# Reading the interface between a minibinder and holo-[acyl-carrier-protein] synthase

Let us begin with a tryptophan. It sits in a loop of our target, bacterial holo-[acyl-carrier-protein] synthase, and offers its broad ring to a binder, with hydrophobic side chains and several arginines nearby.

Here is the target: MICGVGIDLVDVERMERLLERWGERAVARLFTPSEIRHCRGKVNRAECFAARFAAKEALAKALGHGWCEHFRWLDVEVVTDRAGKPSFVISGITRELVLQKRVFLSMTHIKSHSAAIVVTEEC

And here is the 65-residue minibinder we started from: MSPAARRFLDKAREELEAHLRRGGLTRSDLVFIVAEVAAAMGGSQDDFERVLRIVFSDFRPRLTN

Modelled complex:
């Protein structure tokens, strides 16, 4: 049974300005080394980071109270398969929030925004 | 909370207030500003995550998105 839904949109131009202004130091607090390596290989890095930011926000919304005590930014990693299908790898204390759930992620983007939707299902 | 974590919290609040004075403050602005302050002050990841929750609660009614 579906027990949570979250959606988030992130302005790509604003993300680009944030990345330029704050740089690698801030990025390392929010994105895993794998996510950073992945997005650095993209033509549009800001779009890639915006999508992952949106995905983590959407997950927090789907789990309930947003940035709750057990939601840690670096515990949540967006991975993509060879076909480009995204999913989460969730570790650490944040894994406790999803132990008895299935978590589904979809991401998309247009020129101006990256978007993510997360659906959680109770097992 | 340790004295170091309190100094980080105070600095994060100061930077967020300054940003609000210049214009609006989005959720992404808040997250990036707090992350940069943590990195600049040598804050632990645990302290970053904790302070982020505190300041988000404080600033939530004033966010523009």
């Amino acid at each position: 049974m579906i027990c949570g839904v979250g959606i988030d949109l992130v302005d790509v131009e604003r993300m680009e300005r944030l990345l330029e202004r704050w740089g690698e130091r801030a990025v390392a607090r929010l994105f895993t080394p794998s996510e950073i390596r992945h997005c650095r290989g993209k033509v549009n890095r800001a779009e890639c980071f915006a999508a992952r930011f949106a995905a983590k926000e959407a997950l927090a919304k789907a789990l309930g109270h947003g940035w709750c005590e057990h939601f840690r930014w670096l515990d949540v990693e967006v991975v993509t398969d060879r076909a480009g299908k995204p999913s989460f790898v969730i570790s650490g204390i944040t894994r406790e929030l999803v132990l008895q759930k299935r978590v589904f992620l979809s991401m998309t983007h247009i020129k101006s925004h990256s978007a993510a939707i997360v659906v959680t299902e109770e097992c | 909370m340790s004295p170091a974590a309190r100094r980080f919290l105070d600095k994060a609040r100061e930077e967020l207030e300054a940003h609000l004075r210049r214009g609006g403050l989005t959720r992404s602005d808040l997250v990036f500003i707090v992350a940069e302050v943590a990195a600049a002050m040598g804050g632990s990841q645990d302290d970053f995550e904790r302070v982020l929750r505190i300041v988000f609660s404080d600033f939530r009614p004033r966010l523009t998105n």

Every structure and outcome here was computed, and no affinity was measured.

That tryptophan is the target's Trp67. At the start, the binder's second and third helices both rested against it, while the loop between them met the target's Arg29. A script chose the substitutions, and each mutant was compared with the best design up to that point, which I will call the working design.

## 1. Leu52→Gly

The Leu52→Gly mutant's predicted affinity for the target increased. In the binder's third helix, leucine had rested against the target's Trp67 and Trp73, whereas glycine only grazed Trp67. The pose shifted: the binder's Val34 reached Trp67, its Glu36 reached the target's Leu18, and its Phe32 traded the target's Leu19 and Trp22 for Arg14.

Glycine usually costs a helix some stability, but removing bulk here may have let the binder settle better. This mutant became the working design.

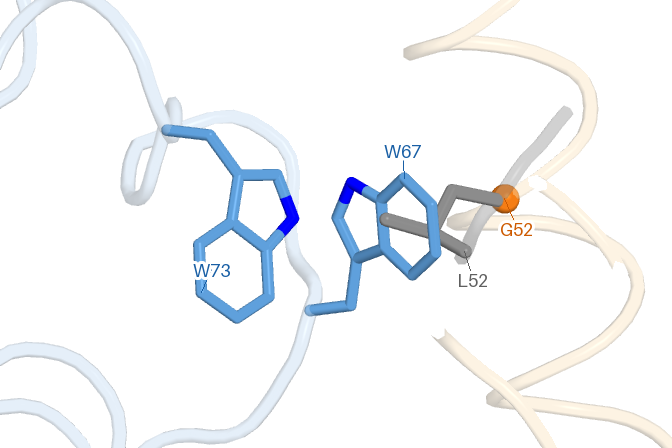
Leu52→Gly beside the target's Trp67 and Trp73, with the old side chain in gray, the new one in orange and target residues in blue. Dashes in these pictures mark polar contacts in a single prediction; the description keeps to bonds found in a majority of the models.

## 2. Gly43→Pro

The Gly43→Pro form was predicted to grip the target far less tightly. Glycine, in the binder's connecting loop, had made a backbone hydrogen bond to the target's Arg29. With proline, no reliable binding arrangement emerged. Its ring restricts the backbone, and presumably ruled out the turn that glycine allowed.

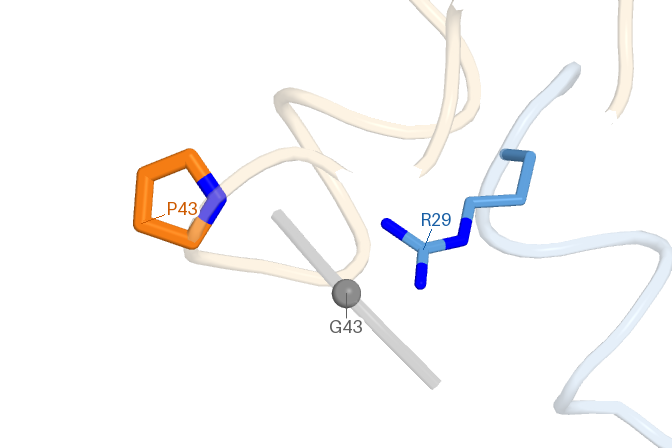
Gly43→Pro laid onto the earlier design's pose, near the target's Arg29.

## 3. Asp58→Glu

The Asp58→Glu mutant was expected to bind more strongly than the working design. Neither residue, in the binder's third helix, made lasting contact with the target, and the binder's Asp29 actually lost its salt bridge to the target's Arg14. So the contacts did not explain the gain, though glutamate generally suits helices better than aspartate. The substitution joined Gly52 in the working design.

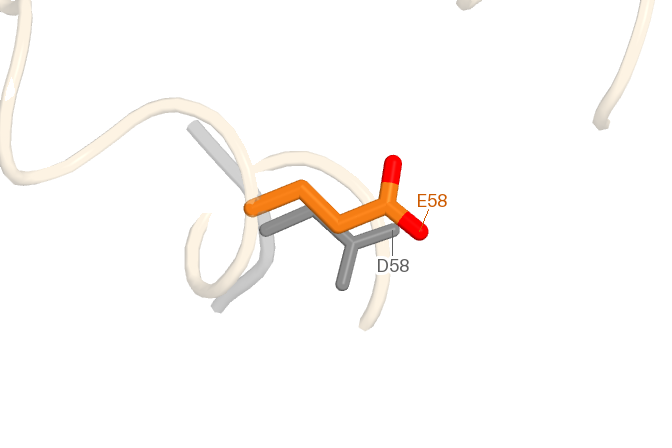
Asp58→Glu, with no target residue close enough to be drawn.

## 4. Phe32→Asn

Now to Phe32→Asn, where predicted binding went down sharply. From the binder's second helix, phenylalanine had nestled among the target's Val10, Arg14, Met15, Leu18, Leu30 and Phe53. The mutant could not be placed on the target with confidence. A small polar amide was probably a poor filling for this largely hydrophobic pocket.

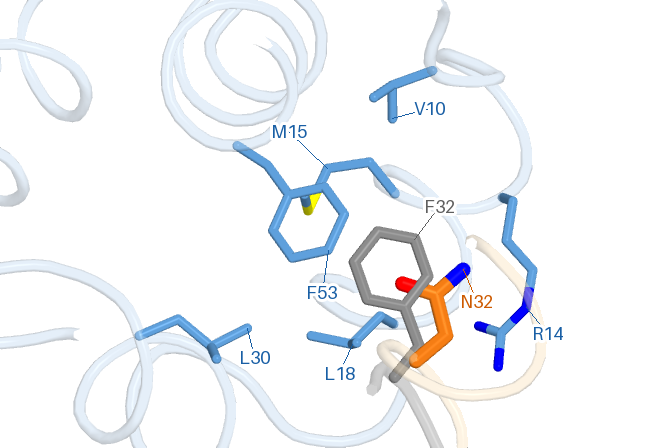
Phe32→Asn laid onto the earlier design's pose, among the target's Val10, Arg14, Met15, Leu18, Leu30 and Phe53.

## 5. Ala40→Lys

With Ala40→Lys, the binder's modelled affinity stayed about where it was. Both residues leaned on the target's Trp22 from the second helix, which suggested room for a long, flexible side chain but no reward for it. The working design kept alanine.

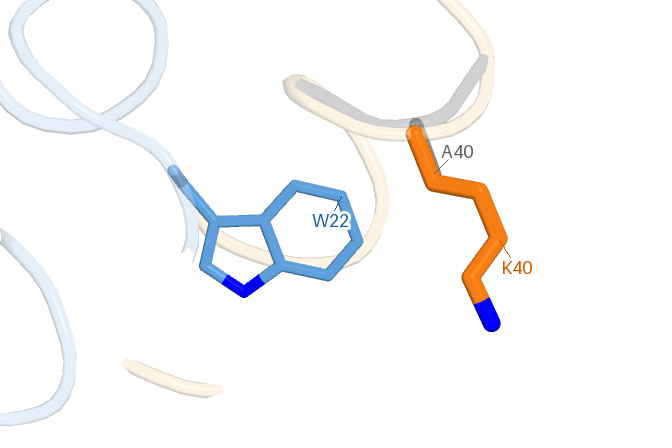
Ala40→Lys next to the target's Trp22.

## 6. Ser28→Trp

The Ser28→Trp mutant's computed affinity decreased. Serine, early in the binder's second helix, had only brushed the target's Asp8, Leu9, Val10 and Phe53. Tryptophan pressed against Val10, Arg14 and Phe53.

But notice the cost. The binder's Phe32 lost Val10 and Arg14, and the salt bridge to Arg14 passed from the binder's Glu36 to its Asp29. The new ring seemed to compete with its neighbours for the same surface.

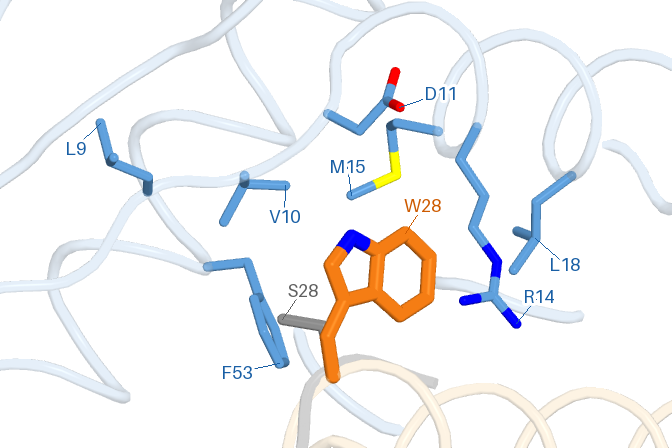
Ser28→Trp with the target's Val10, Arg14, Phe53 and surrounding residues.

## 7. Glu49→Leu

The Glu49→Leu form held the target less tightly in the model. Glutamate, in the binder's third helix, had hydrogen-bonded to the target's Trp67 and the backbone of Trp73 while lying against Arg72. Leucine kept only the Arg72 contact. A close approach of like charges, between the binder's Arg53 and that arginine, also disappeared, but apparently this could not repay the lost hydrogen bonds.

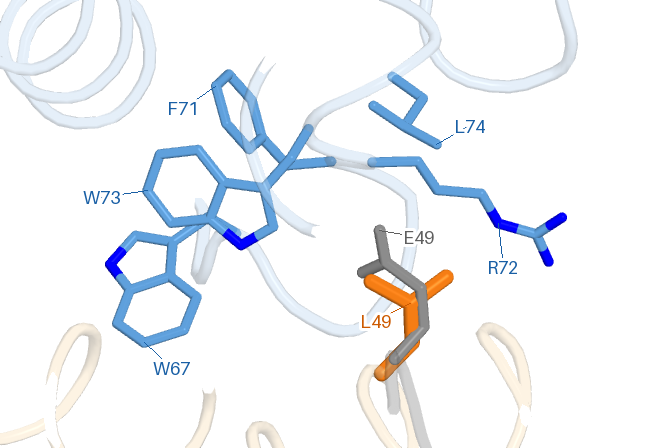
Glu49→Leu near the target's Trp67, Arg72 and Trp73.

## 8. Ala39→Glu

The Ala39→Glu mutant was expected to bind on par with the working design. Like alanine, glutamate sat in the binder's second helix against the target's Trp22, Arg25 and Ala26. It added salt bridges to Arg25 and Arg29 but gave up a backbone hydrogen bond to Arg25. The exchange may simply have been even, since charged groups pay to shed water before pairing. Alanine stayed.

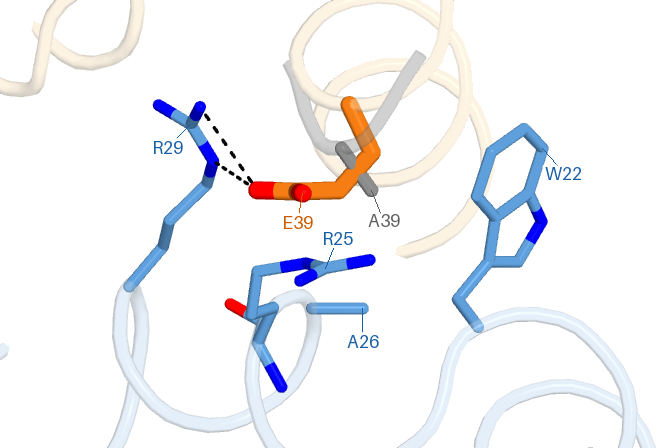
Ala39→Glu with the target's Trp22, Arg25, Ala26 and Arg29.

## 9. Gln45→Met

For Gln45→Met, predicted binding went down a long way. Glutamine, near the start of the binder's third helix, had touched the target's Arg29 and Leu74 and hydrogen-bonded to the Arg29 backbone. Methionine preserved the packing but not the bond, and the binder's Ser44 lost its own backbone bond to Arg29. The amide therefore appeared to secure the adjoining loop as well.

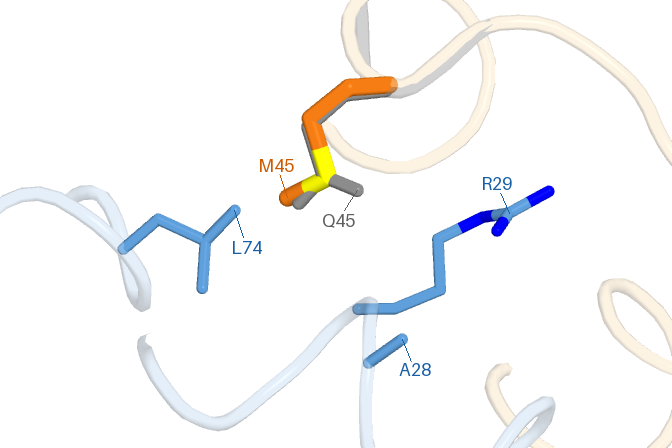
Gln45→Met beside the target's Ala28, Arg29 and Leu74.

## 10. Gln45→Ile

With Gln45→Ile, modelled affinity fell steeply. Isoleucine touched only the target's Leu74, and the hydrogen bonds to Arg29 from the binder's positions 44 and 45 were again missing. The binder's Val31 also left the target's Leu30. A hydrophobic side chain, it seemed, could not stand in for the amide.

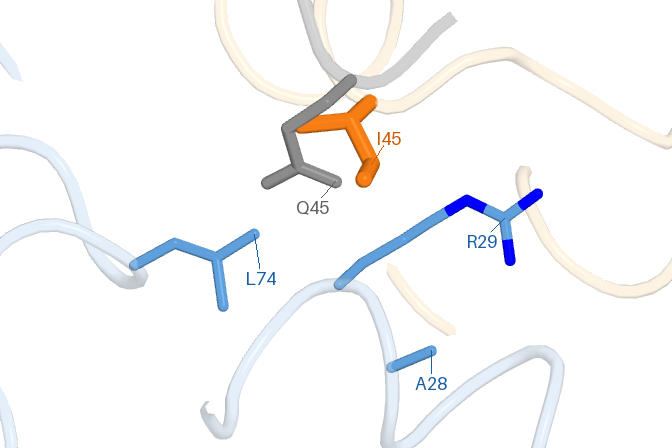
Gln45→Ile beside the target's Ala28, Arg29 and Leu74.

## 11. Glu36→Trp

The Glu36→Trp mutant's predicted affinity decreased greatly. In the binder's second helix, glutamate had paired with the target's Arg14 while lying along Leu18 and Trp22. Tryptophan yielded no dependable model of the complex, so we cannot inspect its contacts. It removed the negative charge and may also have been too bulky.

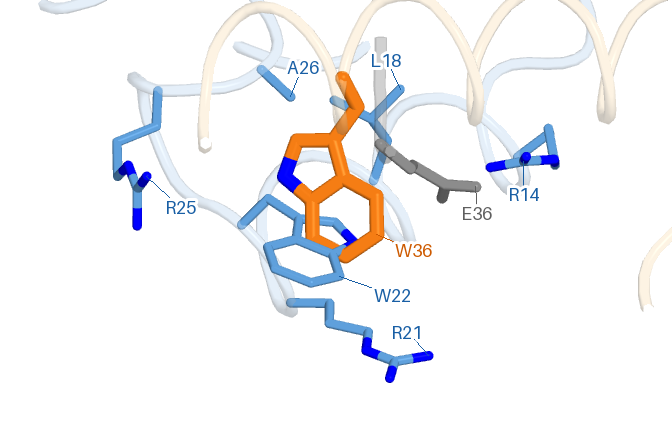
Glu36→Trp laid onto the earlier design's pose, near the target's Arg14, Leu18 and Trp22.

## 12. Phe32→Trp

The Phe32→Trp form had a looser predicted grip on the target. The larger ring kept the target's Arg14, Met15, Leu18 and Phe53 but missed Val10 and Leu30, and the binder's Asp29 replaced Glu36 as Arg14's partner. Tryptophan fared less badly than asparagine, suggesting a pocket that preferred a hydrophobic ring, best of all one of phenylalanine's size.

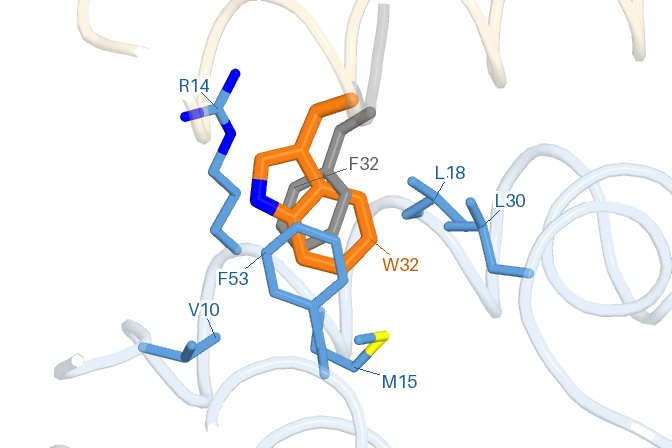
Phe32→Trp among the target's Val10, Arg14, Met15, Leu18, Leu30 and Phe53.

## 13. Phe48→Leu

The Phe48→Leu mutant was expected to bind much more weakly than the working design. From the binder's third helix, phenylalanine had spanned the target's Arg29, Leu30 and Trp67. Leucine fell short of Leu30.

Some contacts formed elsewhere, but the binder's Ala38 left the target's Arg29, its Ala39 left Trp22, and its Glu49 lost the bond to Trp73's backbone. The ring may have been bracing both helices against the target.

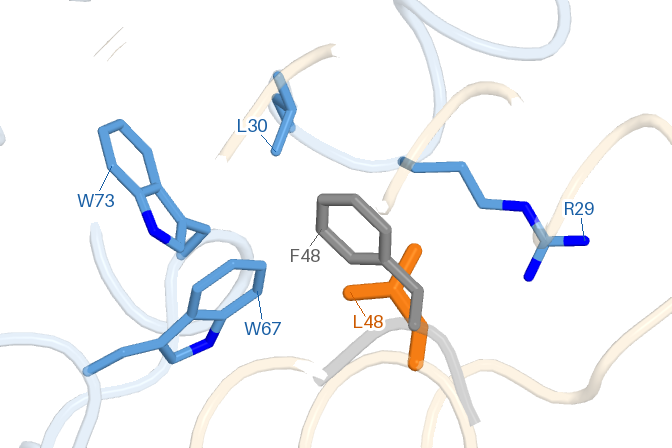
Phe48→Leu with the target's Arg29, Leu30, Trp67 and Trp73.

## 14. Gln45→Val

Turning to Gln45→Val, computed binding went down. Valine touched only the target's Leu74, and the binder's positions 44 and 45 once more lost their hydrogen bonds to Arg29. The binder's Phe48 picked up the target's Trp73, which may be why the drop was milder than with methionine or isoleucine. All three replacements pointed to the value of the amide.

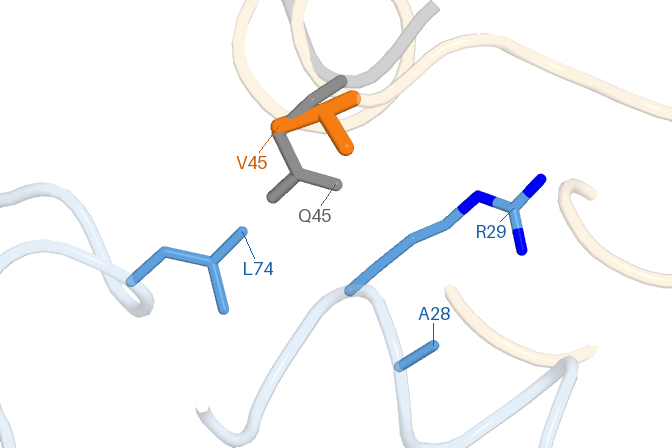
Gln45→Val beside the target's Ala28, Arg29 and Leu74.

## 15. Asp46→Gln

With Asp46→Gln, predicted affinity stayed essentially level. This aspartate in the binder's third helix had begun in a salt bridge with the target's Arg72, but in the working design it merely skimmed that residue. Glutamine made no persistent contact, so there was probably little to lose. Aspartate remained.

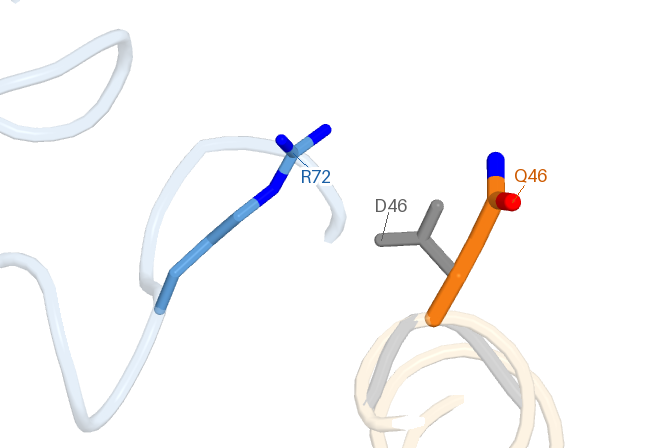
Asp46→Gln near the target's Arg72.

## 16. Asp46→Asn

The Asp46→Asn mutant's modelled affinity was maintained. Asparagine, similar in shape but uncharged, likewise found no steady partner on the target. The binder's charge here appeared dispensable, and the working design was unchanged.

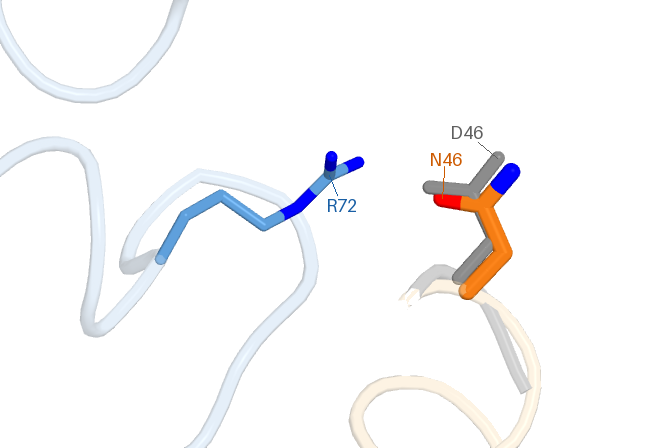
Asp46→Asn near the target's Arg72.

## 17. Glu36→Arg

The Glu36→Arg form was predicted to grip less tightly. Arginine kept the target's Trp22 but lost Leu18 and the salt bridge to Arg14, which the binder's Asp29 took over. The binder's Phe32 also slipped off the target's Val10. Together with the tryptophan mutant, this suggested that an acid was the best match beside the positive Arg14.

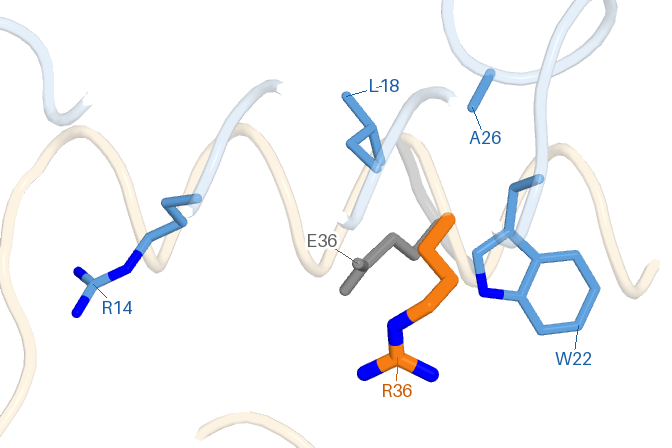
Glu36→Arg with the target's Arg14, Leu18, Trp22 and Ala26.

## 18. Ala39→Phe

The Ala39→Phe mutant was expected to show weaker binding than the working design. The ring still met the target's Trp22, Arg25 and Ala26, but the backbone bond to Arg25 vanished, and the binder's Ala38 and Ser44 both let go of the target's Arg29. Glutamate had been tolerated here, so the trouble was perhaps rigid bulk with no compensating charge.

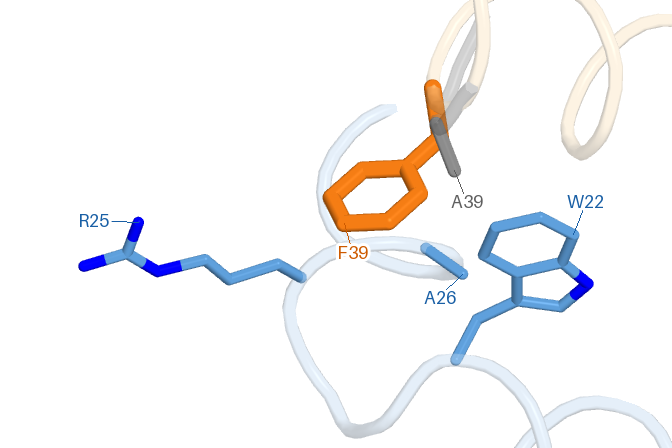
Ala39→Phe against the target's Trp22, Arg25 and Ala26.

## 19. Ala38→Gly

As for Ala38→Gly, predicted binding went down. Alanine's methyl group, in the binder's second helix, had rested on the target's Arg29, which glycine hardly reached. The binder's Arg27 gained a hydrogen bond to the target's His65 backbone, and its Ser28 settled against the target's Phe53, but these apparently did not offset the lost packing and, perhaps, a less stable helix.

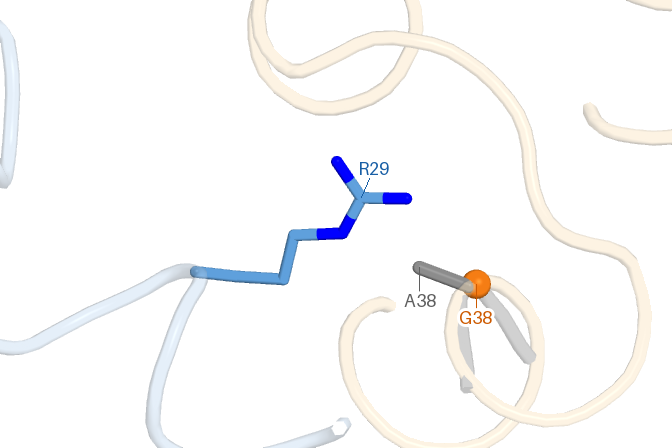
Ala38→Gly next to the target's Arg29.

## What this target wants from a binder

The best design overall carried Leu52→Gly and Asp58→Glu. Its predicted binding was far better than the starting design's, and its interface was modelled with confidence.

Here is its sequence: MSPAARRFLDKAREELEAHLRRGGLTRSDLVFIVAEVAAAMGGSQDDFERVGRIVFSEFRPRLTN

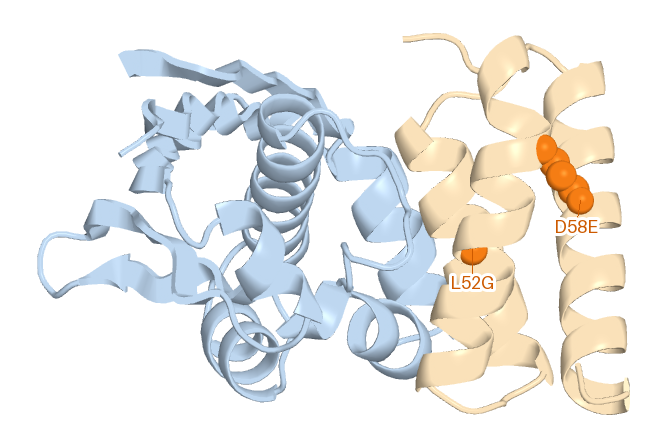
The final complex, with the target in pale blue, the binder in pale orange and the side chains that differ from the start as orange spheres.

The predictions favored phenylalanine at binder position 32, filling the pocket around the target's Met15, Leu18 and Phe53, and at 48, spanning the target's Arg29, Leu30 and Trp67. The binder's Leu30, Val31, Val34, Arg53 and Phe56 also surrounded Trp67, although they were never varied.

For polar contacts, the predictions favored the binder's Glu36 facing the target's Arg14, Gln45 bonding to the Arg29 backbone, and Glu49 bonding to Trp67 and the Trp73 backbone. They preferred small binder residues at several positions: serine at 28, alanine at 38, and glycine at 43 and 52. Glutamate was preferred at 58 for reasons the contacts left open, while 39, 40 and 46 accepted some polar replacements without gain.

Finally, the predictions argued against proline at binder position 43, large rings at 28, 36 or 39, and a positive charge at 36. They also disfavored stripping the methyl group from 38, resizing either key phenylalanine, and putting hydrophobic side chains where 45 and 49 made their hydrogen bonds.